# Editing a minibinder against a bacterial plasmid stabilization protein

The target was a bacterial plasmid stabilization protein: MGAYEVGFGSAAVEKNFAKELSRLDRCALLRIKEAIASLGDEPRPKGKKMKALRPPIRVFAFLAQYRIRVGDYRILYDVDDEHRRVVLLALRRRSEKTYR

The starting minibinder was: MQELLRRLLEEVAGVDENAENLLKALIKYGMSDEEARRIFLELDDPDSVQAGLEAFFLEASGGDEDEADNFVNYFAVGPEAEFRLFRRFFRRQ

Modelled complex:
């Protein structure tokens, strides 16, 4: 069975995701790219890094059903099993600030 | 007391699905209007507000960092939009 194709759902999602990618340093960018490629091989990895979002998070016309953690970052995505696609939706980082 | 949070939920219900879900979680886990005002009105930048939400959910989840982080991820693609909407609401009160 072939791997899942990894992509975006729209130009708007792709533009926003690419903007977040451009903010990463080289080390973080490589880790994120490796994680994205791994989703193509296994879109629902086992372990603590993956979580189903309940409720899902709306991103434009899409719903992010899953999140995978990569260091301080999270990749929000959906899986379209019918078309064997991973739909990347958002890239987020934990806050660097301490709440007082 | 959560009267302001519930009024804000009414304003976003059916309009901003992510804001609605975040507010429902805040209400469910017991955020007071006073704490909400502090987080959304007194913290003036999105990263600080995100930190406040992360701290609230961490305490509410009993220190479960994965659970706390997951709640903050329900807060929209970019927390800036929802933060500004919430901040304007509390400023009007």
């Amino acid at each position: 069975m072939g791997a899942y194709e990894v992509g975006f759902g729209s130009a708007a999602v792709e533009k926003n995701f690419a903007k977040e990618l451009s903010r990463l340093d080289r080390c973080a960018l490589l880790r994120i790219k490796e994680a994205i490629a791994s989703l193509g091989d296994e879109p629902r990895p086992k372990g603590k890094k993956m979580k189903a979002l309940r409720p899902p998070i709306r991103v434009f016309a899409f719903l992010a059903q899953y999140r995978i953690r990569v260091g301080d970052y999270r990749i929000l995505y959906d899986v379209d099993d019918e078309h064997r696609r991973v739909v990347l939706l958002a890239l987020r980082r934990r806050s660097e600030k301490t709440y007082r | 007391m959560q009267e302001l949070l519930r009024r804000l939920l009414e304003e976003v219900a059916g309009v901003d699905e992510n804001a609605e879900n975040l507010l429902k979680a805040l209400i469910k886990y017991g955020m007071s209007d006073e704490e909400a005002r502090r987080i959304f009105l007194e913290l003036d930048d999105p990263d600080s507000v995100q930190a406040g939400l992360e701290a609230f959910f961490l305490e509410a989840s009993g220190g479960d960092e994965d659970e706390a982080d997951n709640f903050v991820n329900y807060f929209a693609v970019g927390p800036e939009a929802e933060f500004r909407l919430f901040r304007r609401f509390f400023r009007r009160q």

All structures and effects described here were computed, and none was measured in an experiment.

## The basic strands and the C-terminal loop

The first candidate carried N70D, in binder helix 5, and was predicted to strengthen binding. The asparagine had rested against target K51. Aspartate, nearly identical in shape, kept that contact and added salt bridges to target K51 and R67, so the gain probably came from placing a negative charge beside these basic strand residues. This candidate became the incumbent, the design on which further edits were made.

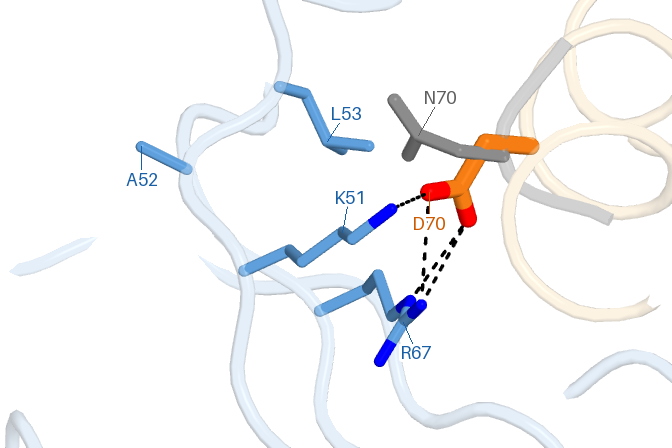
N70D beside target K51, A52, L53 and R67, with the old side chain gray, the new one orange and target residues blue. Here and below, any dashes link polar atoms that lie close in one sampled model; the text goes by what most predictions agree on, which may be fewer bonds.

Combining S48D in helix 4 with D70Y was strongly disfavored by the calculation. Binder D48 turned a hydrogen bond with target K97 into a salt bridge. The tyrosine reached target L53, R54, P55 and I57 but surrendered the aspartate's salt bridges, and binder D47 lost its backbone hydrogen bond to target S95. The new contacts apparently did not repay these losses.

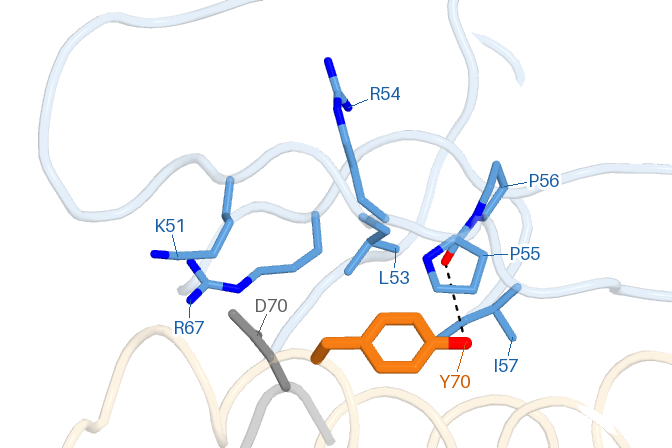
D70Y with target K51, L53, R54, P55, I57 and R67.

E54D, in helix 4, was expected to reduce affinity greatly. The glutamate had lain against target S95, in the C-terminal loop, and hydrogen-bonded to its backbone. With aspartate, the binder could not be placed reliably. Since the edit preserved charge and removed only a methylene group, reach probably mattered here.

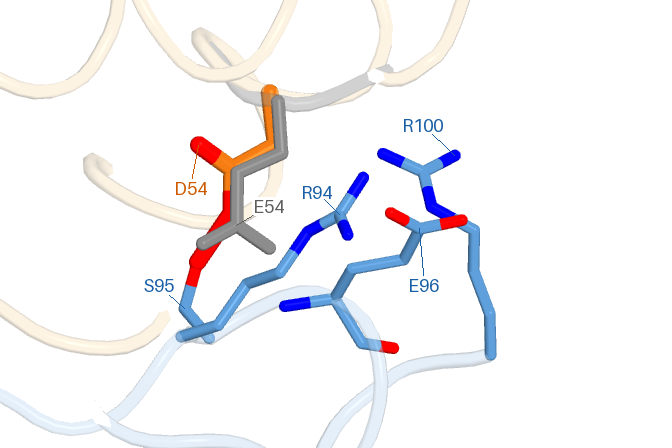
E54D near target R94, S95, E96 and R100.

The next candidate joined D70A to G78F and was predicted to strengthen binding substantially. Alanine still touched target K51, though without salt bridges. In the loop after helix 5, where glycine had made no lasting contact, phenylalanine settled against target V59 and F60. Covering this hydrophobic patch plausibly outweighed the lost charge pairing, although neither edit was tested alone. Both passed into the new incumbent.

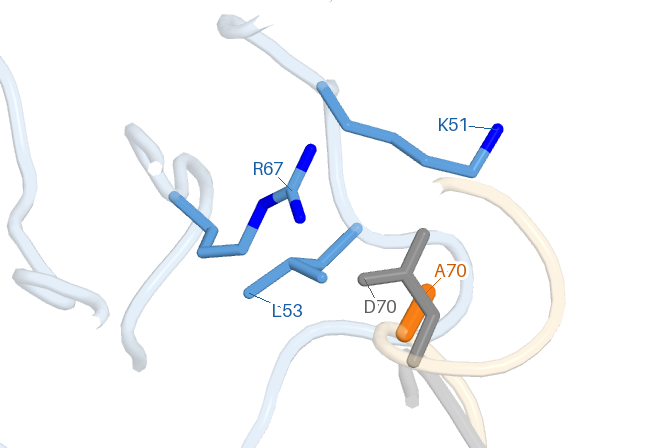
D70A beside target K51, L53 and R67.

The calculation heavily disfavored N18R with D47A. Binder N18, in helix 2, had hydrogen-bonded to the backbone of target R58, while binder D47, in helix 4, had bonded to target S95 and the backbone of E96. No dependable arrangement of the complex emerged. An arginine beside target R58 may have been repelled, and alanine could not supply the aspartate's side-chain bonds.

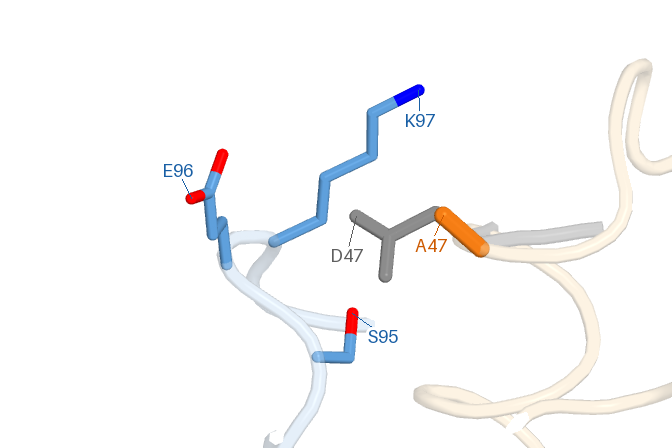
D47A superimposed on the incumbent's pose, near target S95, E96 and K97.

N18S with A70Q was predicted to weaken binding sharply, and the binder's position was again uncertain. Serine may have been too short to reach the backbone of target R58, or glutamine may have fitted poorly beside target K51. The paired edits left the cause unresolved.

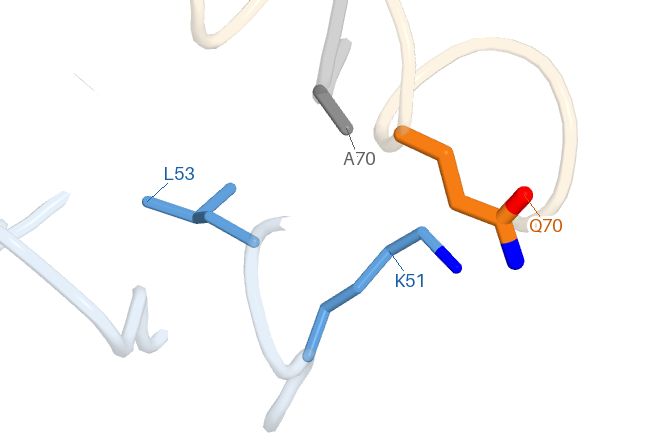
A70Q superimposed on the incumbent's pose, beside target K51 and L53.

For D47A with A76V, a large reduction in affinity was expected. Valine, in helix 5, retained a backbone hydrogen bond to target R92 and added packing against it. Binder A47 kept the backbone bond to target S95 but lost the aspartate's other hydrogen bonds to that loop. This loss, or valine's low helix propensity, may have been responsible.

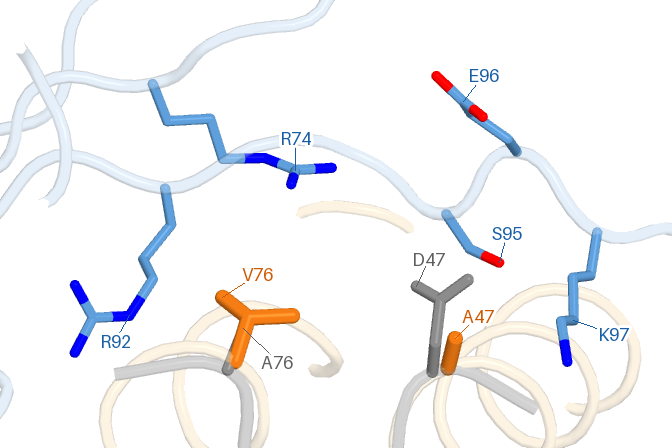
D47A and A76V with target R74, R92, S95, E96 and K97.

## The hydrophobic surface around target I57

V77D together with F78H was strongly disfavored by the calculation. Binder V77, in helix 5, had nestled against target I57 and L76, and binder F78 against target V59 and F60. The candidate yielded no trustworthy binding geometry. Both edits put polar groups against nonpolar surface, where stripping water from an aspartate would be especially costly.

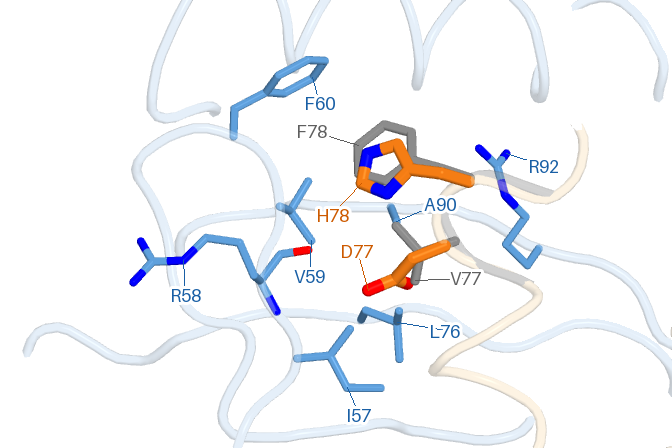
V77D and F78H overlaid on the incumbent's pose, among target I57, V59, F60, L76, A90 and R92.

A70Y, made alone, was predicted to weaken binding considerably. As before, tyrosine left target K51 for L53, R54 and I57 and hydrogen-bonded to the backbone of P55. Meanwhile binder N21 lost contact with target P55, and binder D47 loosened its hold on target S95. The bulky ring seemed to gain its contacts by disturbing those of other residues.

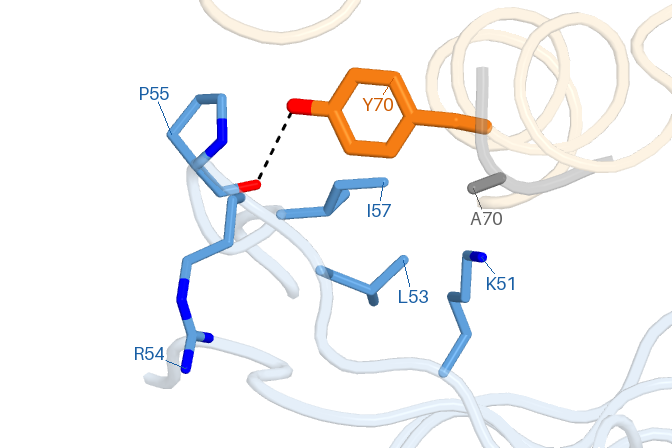
A70Y with target K51, L53, R54, P55 and I57.

## The target's tail and the neighboring strands

G52S, in helix 4, was expected to reduce affinity markedly. The glycine had only grazed target Y99, yet with serine the complex could not be modelled with confidence. So slight a contact did not explain the result, though there may have been little room for a side chain.

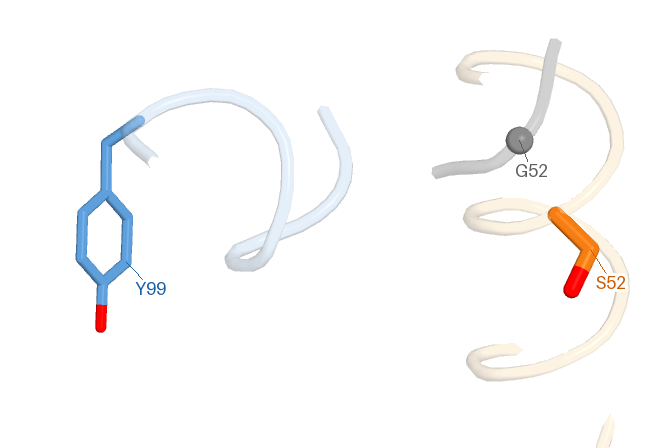
G52S beside target Y99.

Much weaker binding was predicted for D47L with S48Q. The original residues had hydrogen-bonded to target S95, E96 and K97, whereas leucine merely brushed S95 and glutamine Y99. Binder D45 and A51 also lost their contacts with target K97. The short polar side chains probably helped to hold the target's tail against helix 4.

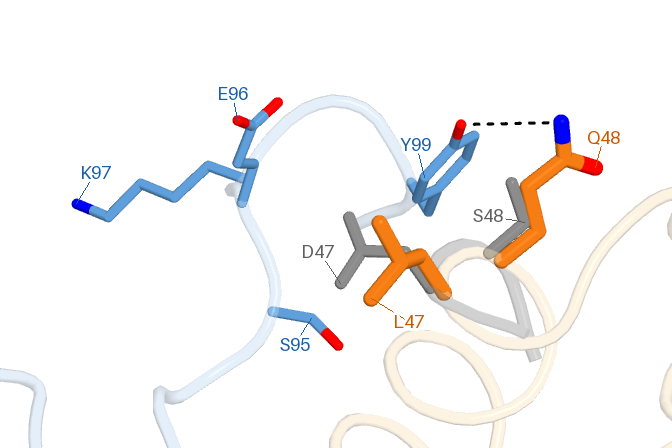
D47L and S48Q near target S95, E96, K97 and Y99.

The pair D69F and F78Y was disfavored by a wide margin in the calculation. Binder D69, in helix 5, had formed salt bridges with target R67 and R74, which phenylalanine could not replace. Tyrosine added a hydroxyl to the ring that had met target V59 and F60. Losing the acid seemed the likelier cause, but no reliable structure was obtained to support this.

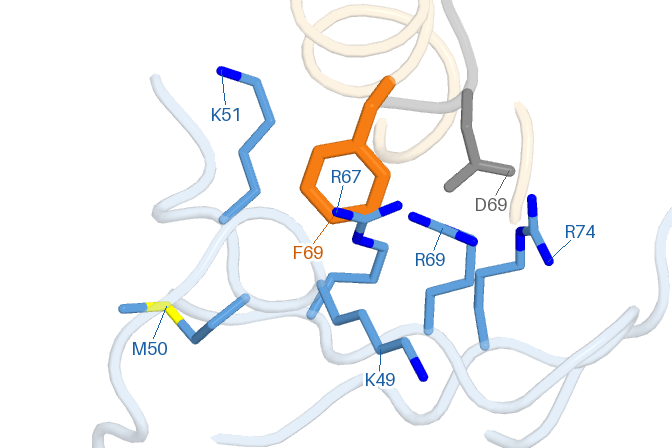
D69F overlaid on the incumbent's pose, near target K51, R67, R69 and R74.

G52W was predicted to weaken binding severely. Tryptophan made fuller contact with target Y99 than glycine had, but binder I39 and L43 lost theirs, and the salt bridge from binder D45 to target K97 disappeared. Taken with the serine result, this suggested that glycine left space for the target's tyrosine to lie against its other partners.

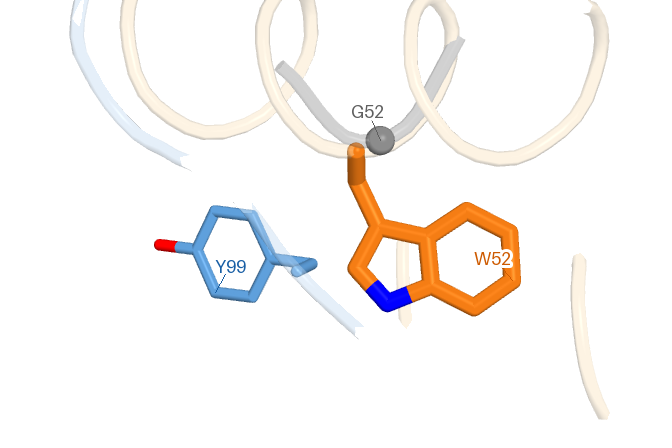
G52W beside target Y99.

The calculation also strongly disfavored V77F. Phenylalanine lay against target A90 and R92 instead of the valine's partners, I57 and L76. Farther away, binder E17 lost packing against target R58, and binder D47 lost contacts with target S95. Hydrophobicity alone was apparently insufficient, and the ring was probably too large for the valine's site.

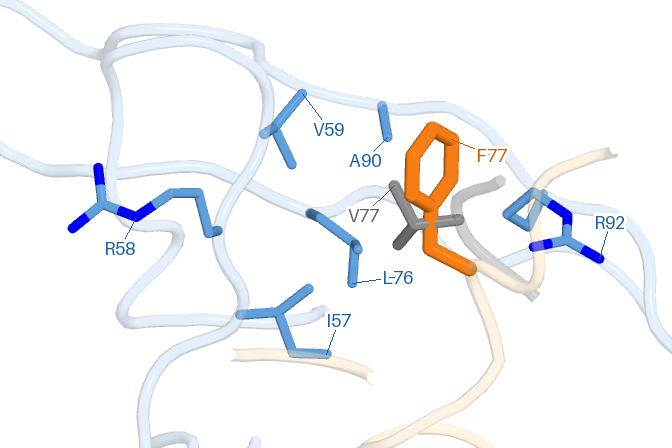
V77F among target I57, R58, V59, L76, A90 and R92.

With A51Q, in helix 4, affinity was expected to fall steeply. Alanine had sat against target K97, while glutamine reached target S95 and hydrogen-bonded to the backbone of E96. As with G52W, binder I39 and L43 parted from target Y99, and binder D45 from target K97. Added bulk on this helix face again appeared to displace the tail.

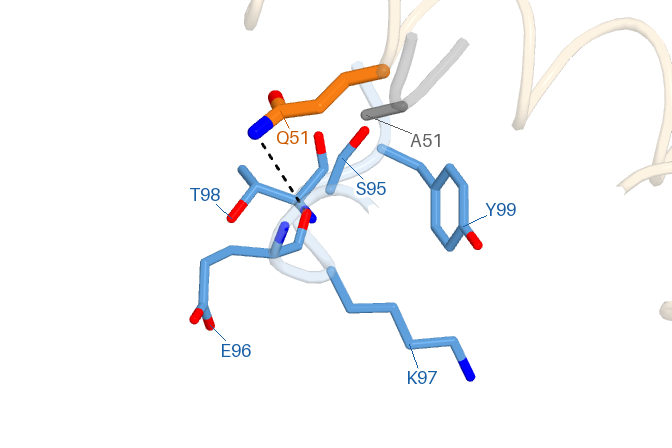
A51Q alongside target S95, E96, K97, T98 and Y99.

## The arginines facing helices 4 and 5

E54F combined with D66I was predicted to weaken binding greatly. Binder E54 had contacted target R94 and S95, and binder D66, in helix 5, had formed salt bridges with target R67 and R69. The candidate had no well-defined placement, plausibly because hydrophobic side chains now faced a surface rich in positive charge.

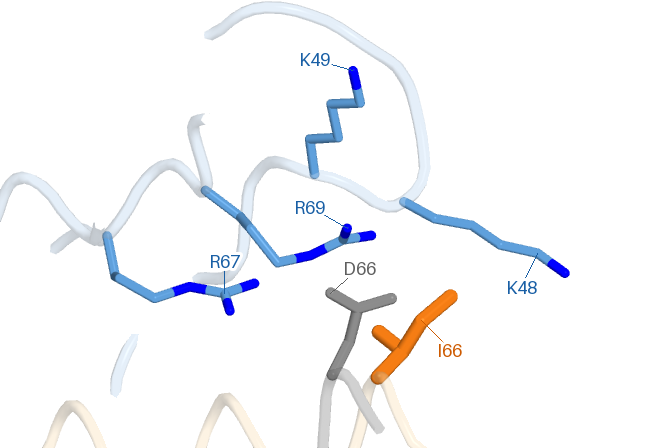
D66I superimposed on the incumbent's pose, near target K48, K49, R67 and R69.

N73L combined with F78K was expected to enhance affinity. In helix 5, binder N73 had only skimmed the target, whereas leucine fitted against target R67, R74 and L76, presumably using the arginines' aliphatic stems. Lysine gave up the phenylalanine's contacts and found no stable partner. Elsewhere, binder R38 gained a hydrogen bond to target Y99, while binder D47 lost some contacts with target S95 and E96. The leucine's packing offered a plausible explanation, but no candidate isolated it. Both edits entered the incumbent.

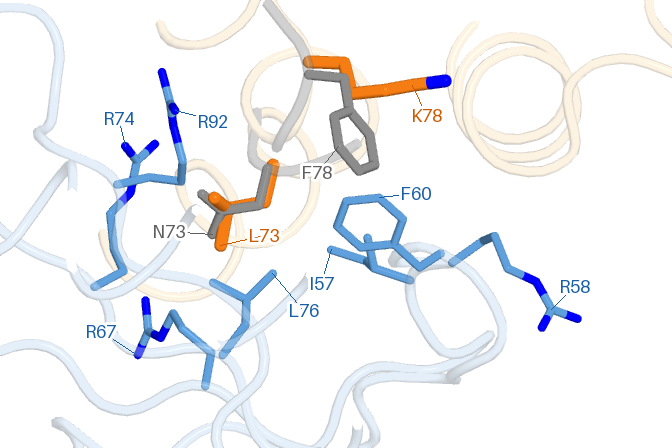
N73L and F78K with target I57, F60, R67, R74, L76 and R92.

Against this incumbent, A51T with E54N was strongly disfavored by the calculation. Binder A51 had touched target K97 and T98, and binder E54 had formed a salt bridge with target R94. The edited binder could not be positioned reliably. Crowding by threonine and the loss of reach and charge with asparagine were both consistent with earlier candidates.

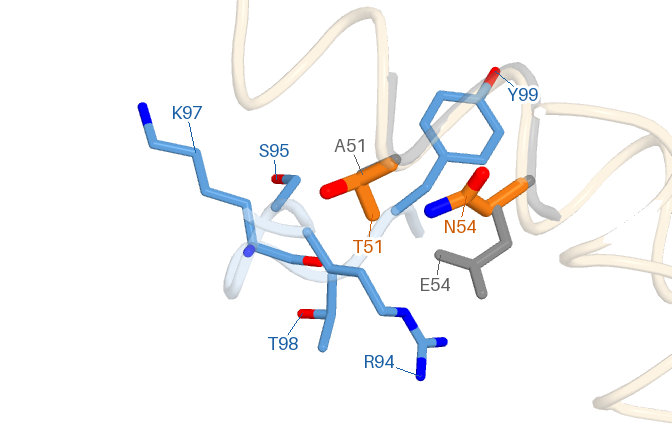
A51T and E54N overlaid on the incumbent's pose, near target R94, S95, K97, T98 and Y99.

## The interface as a whole

The best design carried N70A, N73L and G78K relative to the start. It had a confidently modelled interface and was predicted to bind much more strongly than the starting minibinder.

Its sequence was: MQELLRRLLEEVAGVDENAENLLKALIKYGMSDEEARRIFLELDDPDSVQAGLEAFFLEASGGDEDEADAFVLYFAVKPEAEFRLFRRFFRRQ

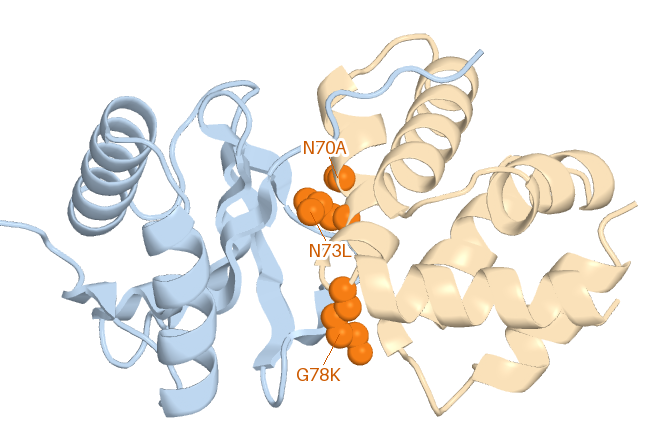
The final complex, with the target pale blue, the binder pale orange and side chains that differ from the start as orange spheres.

Along helix 5, the predictions favored acids beside compact hydrophobic side chains. Binder D66, E67 and D69 paired with the target's basic K51, R67, R69, R74 and R94, while binder L73, Y74 and V77 covered the surface around target P55, I57 and L76. Binder position 70 suited a small residue, either aspartate or alanine. Position 78 was less settled, since phenylalanine and lysine each arrived in a favored pair of edits.

At the target's tail, the predictions favored short polar residues at binder positions 47 and 48, alanine at 51, glycine at 52 and the full length of glutamate at 54. This arrangement let binder I39 and L43 meet target Y99, and binder D45 pair with target K97. In helix 2, every favored candidate kept binder E17 and N18, the partners of target R58.

The calculation disfavored aromatic bulk at binder positions 70 and 77, larger side chains at 51 and 52, a shorter one at 54, and the candidates that exchanged the acids at 47, 54, 66 or 69 for nonpolar residues.